# A helical minibinder against a RelE/StbE family toxin

The surface that the binder covers is made of several strands and their neighbouring loops, and it mixes aromatic, aliphatic and charged side chains. It belongs to a bacterial mRNA interferase of the RelE/StbE family, the toxin of a type II toxin-antitoxin system.

Target sequence: MLDIEYHNLFRKDYKKYLKNGFDSKLLDEVVLELRQQKSLDPKYKDHMLKGEWYPCRECHIKPNILLVYIVRNNTLWLLRLGSHSELF

Starting design, a minibinder of 90 residues: QNVSMKELDNFIADFSGTAIIYGADRKKIKELLDLLEEYKKNPSEESRRKLYRKLKELIESASKNFPELGREFEKIYKKYPEVRKAVESQ

A model of the two together, with the target as the first chain:
């Protein structure tokens, strides 16, 4: 199981989303699978980002809420949480 | 050249991912990736040289200004000795 780290930007994003009623269980479910290095269900549309975010990945916690993350050195880094327009 | 395209791709992915984790300027990472794409599309001495010079510049700047990031790049260099040789010859 991968170690987990929370980037400072993710911590700020997450606090904002929690204040606005985001259901943290939705994130916890996806993070658990990522830490186990499992392939995510296709509904999460998990894929590698291009351009300035390469080689980070994104997946859809909800249709309108994205998790940006990267796995490096046996560690899952959570980088950002937000809508496409907030993050890109 | 002793560096395969796959080896170069893997090195630049490790470099970029590490740089992002440590808060590096993403515009500089994009510039590097644009040069990599140009080299892949049009392999030439000029496109190769531009790519490796940019990579050397970014690694040296990071190592000088951010010792922790520099140490992480040394770990990556250990995995890719032929890429290191190519970068350092620029």
């Amino acid at each position: 199981m991968l170690d987990i780290e929370y980037h400072n930007l993710f911590r700020k994003d997450y606090k904002k989303y929690l204040k606005n009623g985001f259901d943290s269980k939705l994130l916890d479910e996806v993070v658990l699978e990522l830490r186990q290095q499992k392939s995510l269900d296709p509904k999460y549309k998990d894929h590698m980002l291009k351009g300035e975010w390469y080689p980070c990945r994104e997946c859809h916690i909800k249709p309108n809420i994205l998790l940006v993350y990267i796995v490096r050195n046996n560690t899952l880094w959570l980088l950002r949480l937000g809508s496409h327009s907030e993050l890109f | 050249q002793n560096v395969s395209m796959k080896e170069l791709d893997n090195f630049i992915a490790d470099f970029s991912g590490t740089a992002i984790i440590y808060g590096a300027d993403r515009k500089k990472i994009k510039e590097l990736l644009d040069l990599l794409e140009e080299y892949k599309k049009n392999p030439s001495e000029e496109s190769r040289r531009k790519l490796y010079r940019k990579l050397k510049e970014l690694i040296e700047s990071a190592s000088k200004n951010f010792p922790e990031l520099g140490r992480e790049f040394e770990k990556i260099y250990k995995k890719y000795p032929e890429v290191r040789k190519a970068v350092e010859s620029q």

The target's strands contribute I70, R72, W77 and L79 to the site, and its loops contribute H7 and the stretch G51, E52, W53, Y54, P55 and C56. Helix 1 of the binder spans this stretch and the strands, while helix 2 lies against the loop around target E52. Each trial makes one or more substitutions in the binder, starting from the best design so far, and is judged against that design. All structures and effects described here are predictions from a model, and none has been checked by experiment.

## Helix 2 and the target loop

The first trial, R26F, replaces a helix 2 arginine that rests against target E52 and W53 and forms a salt bridge with E52. The modelled interaction gets much weaker, and the binder can no longer be placed reliably. Phenylalanine cannot pair with a carboxylate, and its rigid ring may fit poorly where a flexible chain lay.

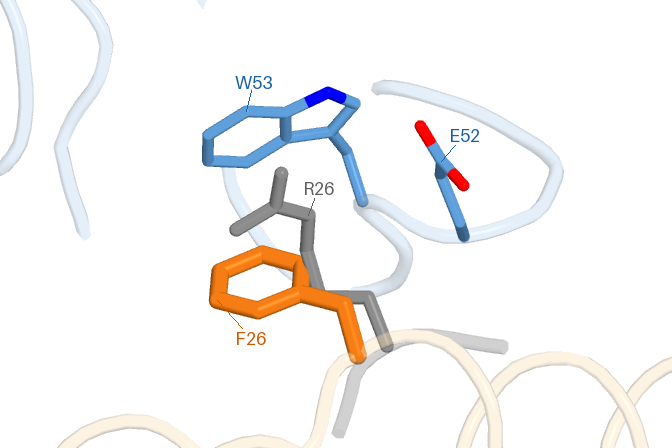
R26F beside target E52 and W53, with the old side chain in gray, the new one in orange and target residues in blue. Each close-up shows one of several predicted models, with close polar atoms joined by dashes; the description keeps to bonds found in a majority of the models.

L33V shortens a helix 2 leucine that touches target Y54. The modelled interaction becomes much stronger, and the substitution is carried forward. Valine contacts both G51 and Y54 of the target. Elsewhere, binder D9 gains a hydrogen bond to target Y54, binder I21 a backbone hydrogen bond to target H7, and binder I29 a contact with target E52. The smaller side chain probably lets both helices settle closer to the surface.

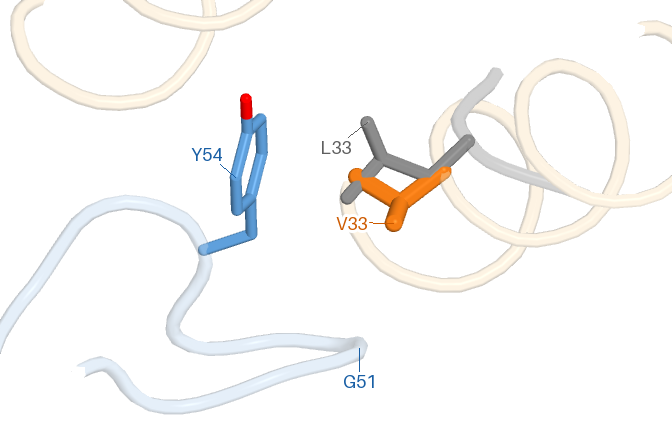
L33V with target G51 and Y54.

## The strands and their surroundings

E72R reverses a charge on helix 4, where the binder's glutamate has no lasting contact with the target. The modelled interaction weakens, so glutamate stays. The arginine makes no lasting contact either, and the contacts leave the result unexplained, although longer-range repulsion from target R72 is possible.

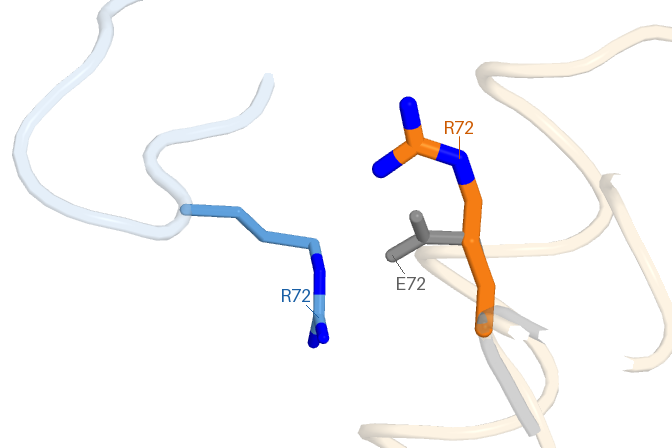
Binder substitution E72R with target R72.

The next trial combines I21V with E72Q at that same helix 4 position. Binder I21 lies against target I70, R72 and W77, in addition to its backbone bond to H7. The pair makes the modelled interaction much weaker. Valine keeps only the W77 contact, and the glutamine just grazes target N73. Lost packing across the strands is the likelier cause, but the two effects are not separated.

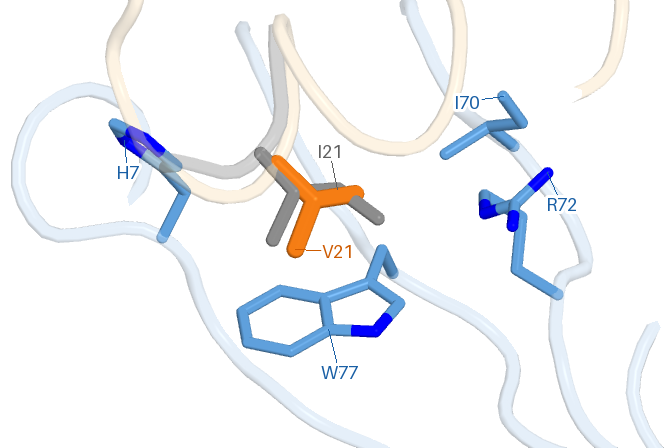
I21V among target H7, I70, R72 and W77.

In T18R, the residue replaced is a helix 1 threonine that hydrogen-bonds to target R72. The result is a much weaker modelled interaction, with no dependable arrangement of the complex. A long, positive side chain plausibly both crowds and repels the target arginine.

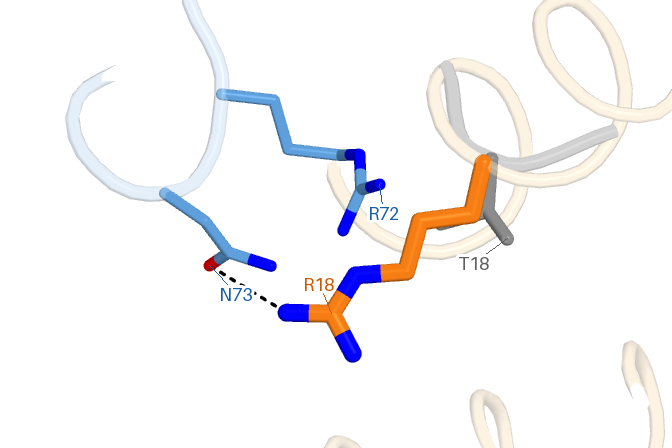
T18R near target R72 and N73.

## Both helices along the loop

I20A and E72N are made together. Binder I20 sits against target W53 and C56, whereas binder E72 has no regular partner on the target. The modelled interaction weakens sharply. Alanine only brushes target H7, C56 and L79, and the asparagine stays out of contact. A new hydrogen bond from binder R26 to the backbone of target E52 does not compensate. The loss of hydrophobic bulk at position 20 probably matters most, though E72N may contribute.

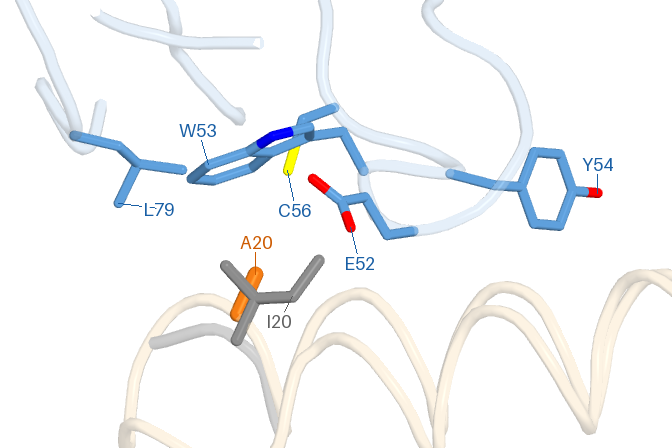
I20A with target E52, W53, Y54, C56 and L79.

A13Y and V33M enlarge two binder residues that meet target Y54, with A13 also touching target P55 and V33 touching target G51. Together they leave the modelled interaction much weaker. Both positions keep their partners, the tyrosine reaches target M48, and binder S16 meets Y54, but binder D9 loses its hydrogen bond to that ring. The added bulk appears to shift the fit around Y54, and either substitution could be responsible.

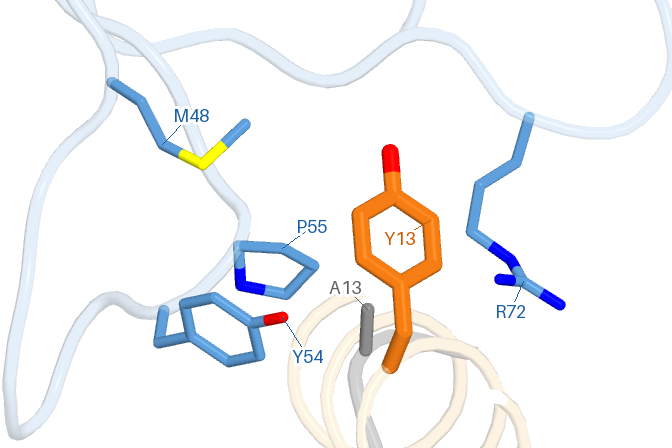
A13Y with target M48, Y54, P55 and R72.

V33W alone puts tryptophan in place of the valine lying against target G51 and Y54. The modelled interaction is far weaker, and the binder's placement becomes uncertain. Given that valine also outperforms leucine, this position seems to have room only for a compact side chain.

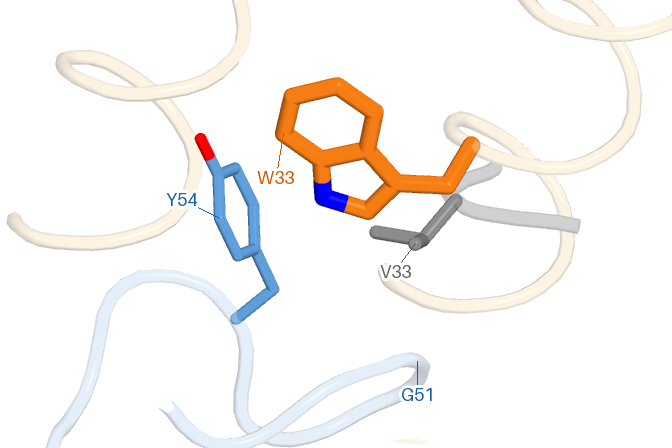
V33W beside target G51 and Y54.

I29L changes a helix 2 residue that contacts target E52, and the accompanying F66N changes a binder loop residue with no persistent target contact. The modelled interaction gets stronger, and both substitutions are kept. Leucine touches E52 only lightly, and the asparagine finds no steady partner on the target. These contacts do not account for the gain, which cannot be assigned to either substitution alone.

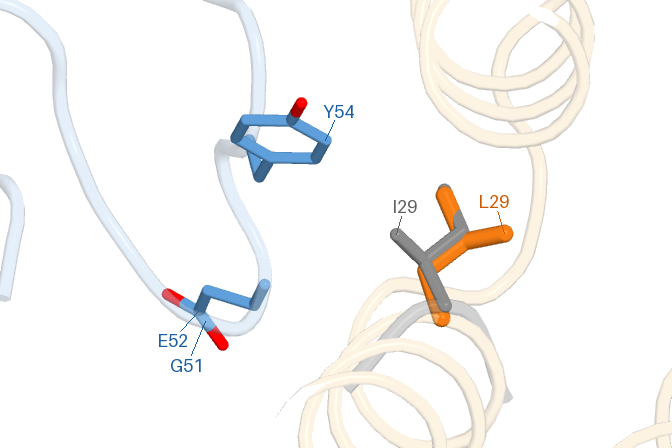
I29L with target G51, E52 and Y54.

G17W is paired with R26M. Binder G17 lies in glancing contact with target Y54, P55, I70 and R72. Binder R26 retains its salt bridge to target E52 and its contact with W53, and also sits near the like charge of target R80. The modelled interaction weakens greatly, and no reliable binding geometry emerges. Tryptophan may hold helix 1 off the surface, while methionine cannot form the salt bridge; either might be enough.

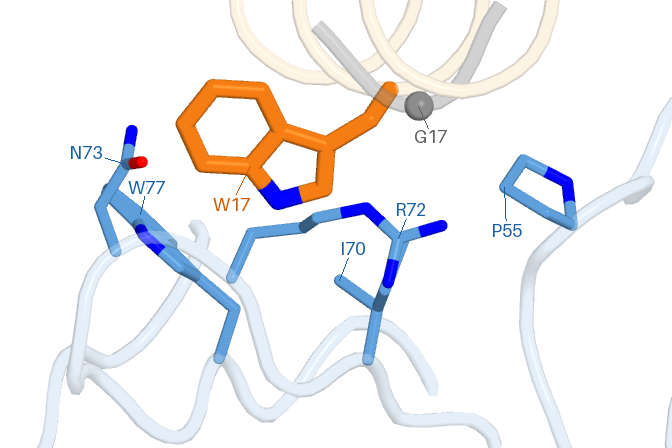
G17W among target P55, I70, R72, N73 and W77.

D9N and K30M each remove a charge from the binder. D9 hydrogen-bonds to target Y54, and K30 lies along target G51 and E52. A much weaker modelled interaction follows. Asparagine preserves the hydrogen bond, and methionine keeps the E52 contact while losing G51. So small a change in contacts suggests that charge matters, perhaps the lysine's attraction to E52, but the trial isolates neither position.

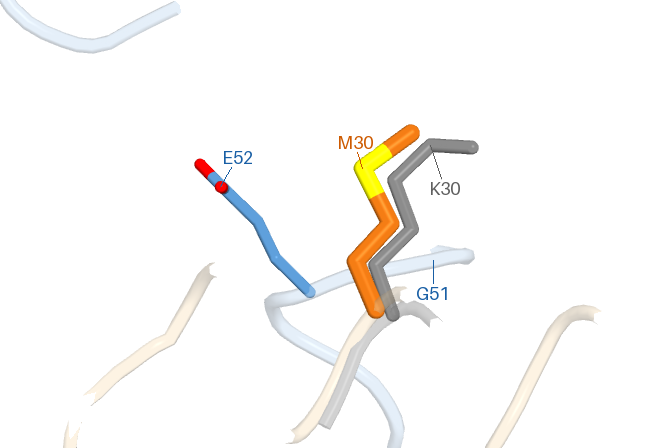
K30M beside target G51 and E52.

A13F and I20V alter two helix 1 residues, the alanine against target Y54 and P55 and the isoleucine against target W53 and C56. The modelled interaction becomes much weaker. Phenylalanine adds a contact with target M48 and binder S16 meets Y54, but the new valine no longer reaches W53. The hydrogen bonds from binder D9 and I21 disappear, as does the contact of binder V33 with target G51. Crowding at one position and underfilling at the other may both contribute.

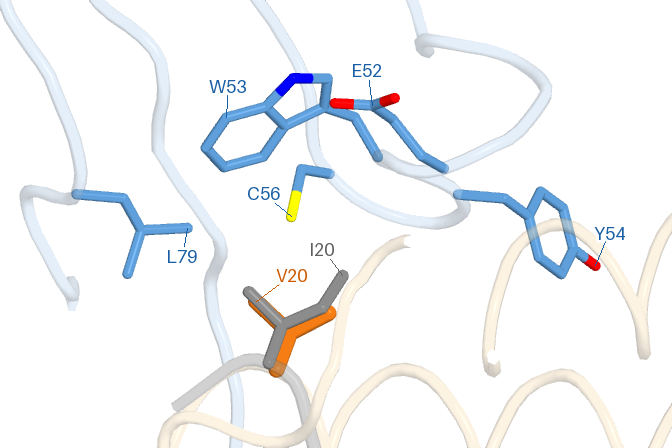
I20V with target E52, W53, Y54, C56 and L79.

## Helix 3 and the contact face of helix 1

A62F enlarges a helix 3 alanine that has no sustained contact with the target. The modelled interaction strengthens, and this variant becomes the best design so far. The phenylalanine also stays clear of the target, so direct contacts offer no explanation. It might improve packing within the binder and thereby steady the helices that form the interface.

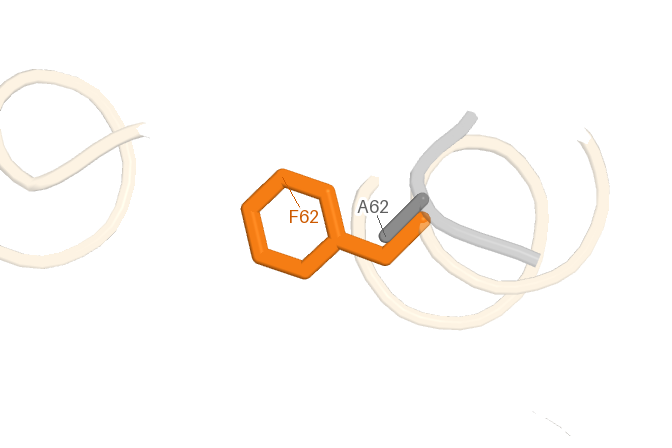
A62F, with no target residue close enough to be drawn.

A13F is now tried by itself, replacing the alanine that touches target Y54 and P55. It makes the modelled interaction much weaker. The ring again reaches target M48 and binder S16 meets Y54, while binder D9 loses its hydrogen bond and binder V33 loses target G51. An aromatic residue here is thus sufficient to disturb the fit, probably by wedging the binder away from its preferred seat. The same effect may operate in both earlier pairs that enlarge this position.

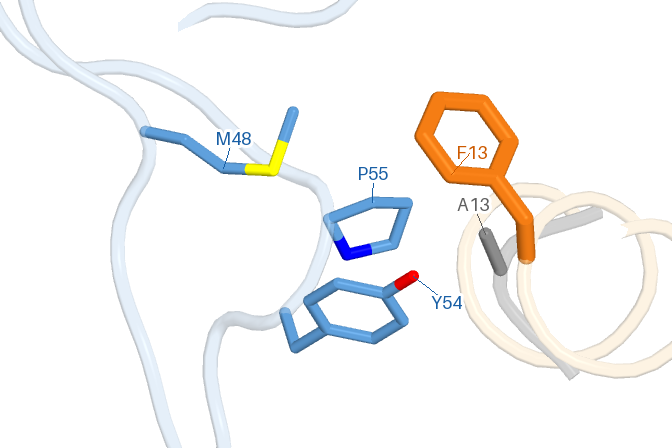
A13F with target M48, Y54 and P55.

G17L and A19M also fall on helix 1. The glycine skims target Y54, P55, I70 and R72, and the alanine has no stable target contact. With both substitutions, the modelled interaction is far weaker. Leucine lies against target R72 and W77, while methionine remains unengaged. Binder A13 leaves Y54 and P55 for target R72, and binder I20 loses target C56. Binder N10 gains a backbone hydrogen bond to R72, and binder I12 meets Y54. The helix appears displaced, most plausibly by the bulk at position 17, although A19M cannot be excluded.

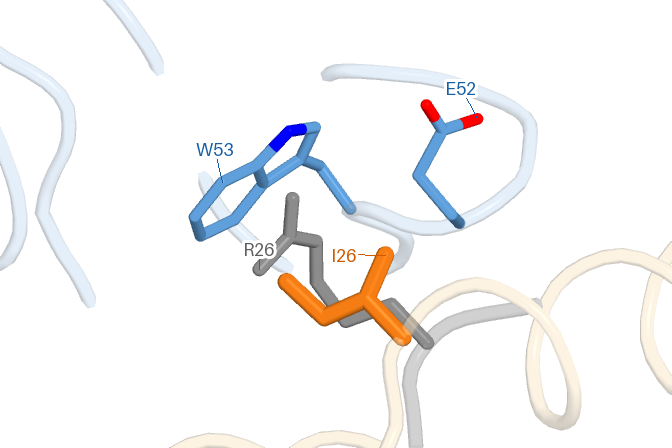
G17L and A19M with target P55, I70, R72 and W77.

## Around target E52

R26I puts a branched hydrophobic residue in place of the arginine that pairs with target E52 and leans on W53. The modelled interaction weakens greatly. Isoleucine still touches both residues and binder I20 gains target L79, but the salt bridge is gone and binder K30 loses target G51. Packing alone seems unable to replace the charge pair.

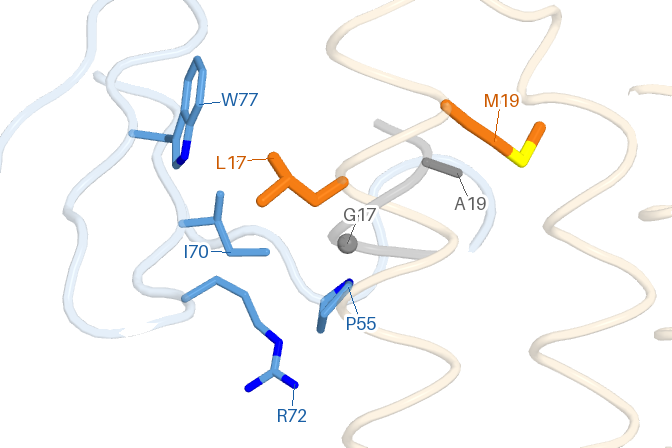
R26I beside target E52 and W53.

R26V replaces the same salt-bridging arginine with a smaller branched side chain. Again the modelled interaction is much weaker. Valine contacts target E52 and W53, and binder K30 loses target G51. Binder I20 gains both target L79 and a backbone hydrogen bond to target H7, which apparently do not make up for the missing salt bridge.

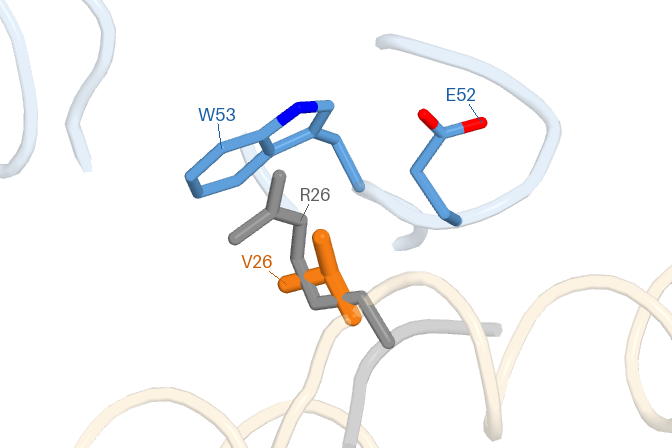
R26V beside target E52 and W53.

K30R exchanges one positive residue for another where the binder runs along target G51 and E52. The modelled interaction is essentially unchanged, and lysine is retained. Arginine makes the same contacts, suggesting that either long, basic side chain suits this position.

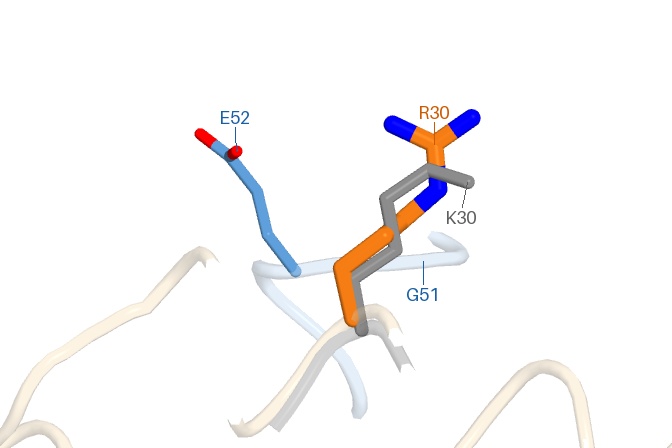
K30R with target G51 and E52.

R26Q is combined with E72R, changing both the arginine that contacts target E52 and W53 and the helix 4 glutamate outside the contact surface. The modelled interaction gets weaker, and neither substitution is kept. Glutamine touches both target residues and trades the salt bridge for a hydrogen bond to the E52 backbone, while the new arginine has no lasting target contact. The loss is milder than with hydrophobic residues at position 26, perhaps because a polar contact survives. Since E72R is unfavorable alone, the cost of the glutamine itself is uncertain.

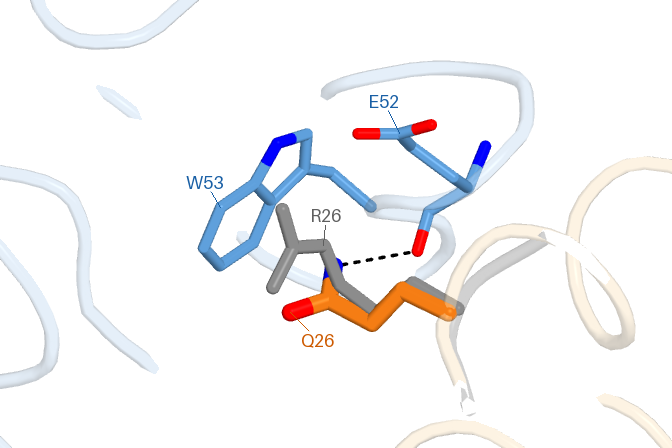
R26Q beside target E52 and W53.

## The interface as a whole

The best design overall carries I29L, L33V, A62F and F66N. Its modelled interaction is much stronger than that of the starting design, and its interface is predicted with confidence.

Final sequence: QNVSMKELDNFIADFSGTAIIYGADRKKLKELVDLLEEYKKNPSEESRRKLYRKLKELIESFSKNNPELGREFEKIYKKYPEVRKAVESQ

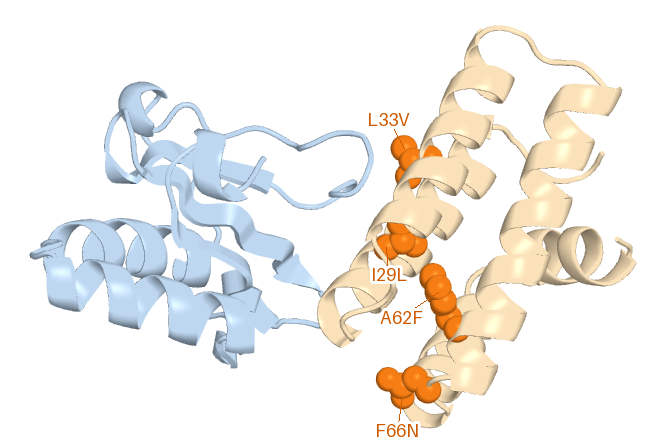
The whole final complex, with the target in pale blue, the binder in pale orange and side chains that differ from the start as orange spheres.

On helix 1, the predictions favor isoleucine-sized hydrophobic side chains at positions 20 and 21, the first against target W53 and C56 and the second across target I70, R72 and W77, with a backbone hydrogen bond to H7. They favor small residues where the helix approaches closely, at A13 and probably G17. Polar contacts surround this packing: binder D9 bonds to target Y54, binder D14 forms a salt bridge with target R72, and threonine is preferred to arginine at binder position 18.

On helix 2, they favor arginine at position 26 to pair with target E52, lysine or arginine at position 30, and a compact valine at position 33 against target G51 and Y54. Phenylalanine at binder position 62 and the pair L29 and N66 also help, for reasons the contacts do not reveal.

The predictions argue against aromatic bulk at binder positions 13 and 33, hydrophobic replacements for R26, and arginine at binder positions 18 and 72. On the less certain evidence of paired substitutions, they also argue against enlarging G17, shortening I20 or I21, and removing the charges of D9 and K30 together.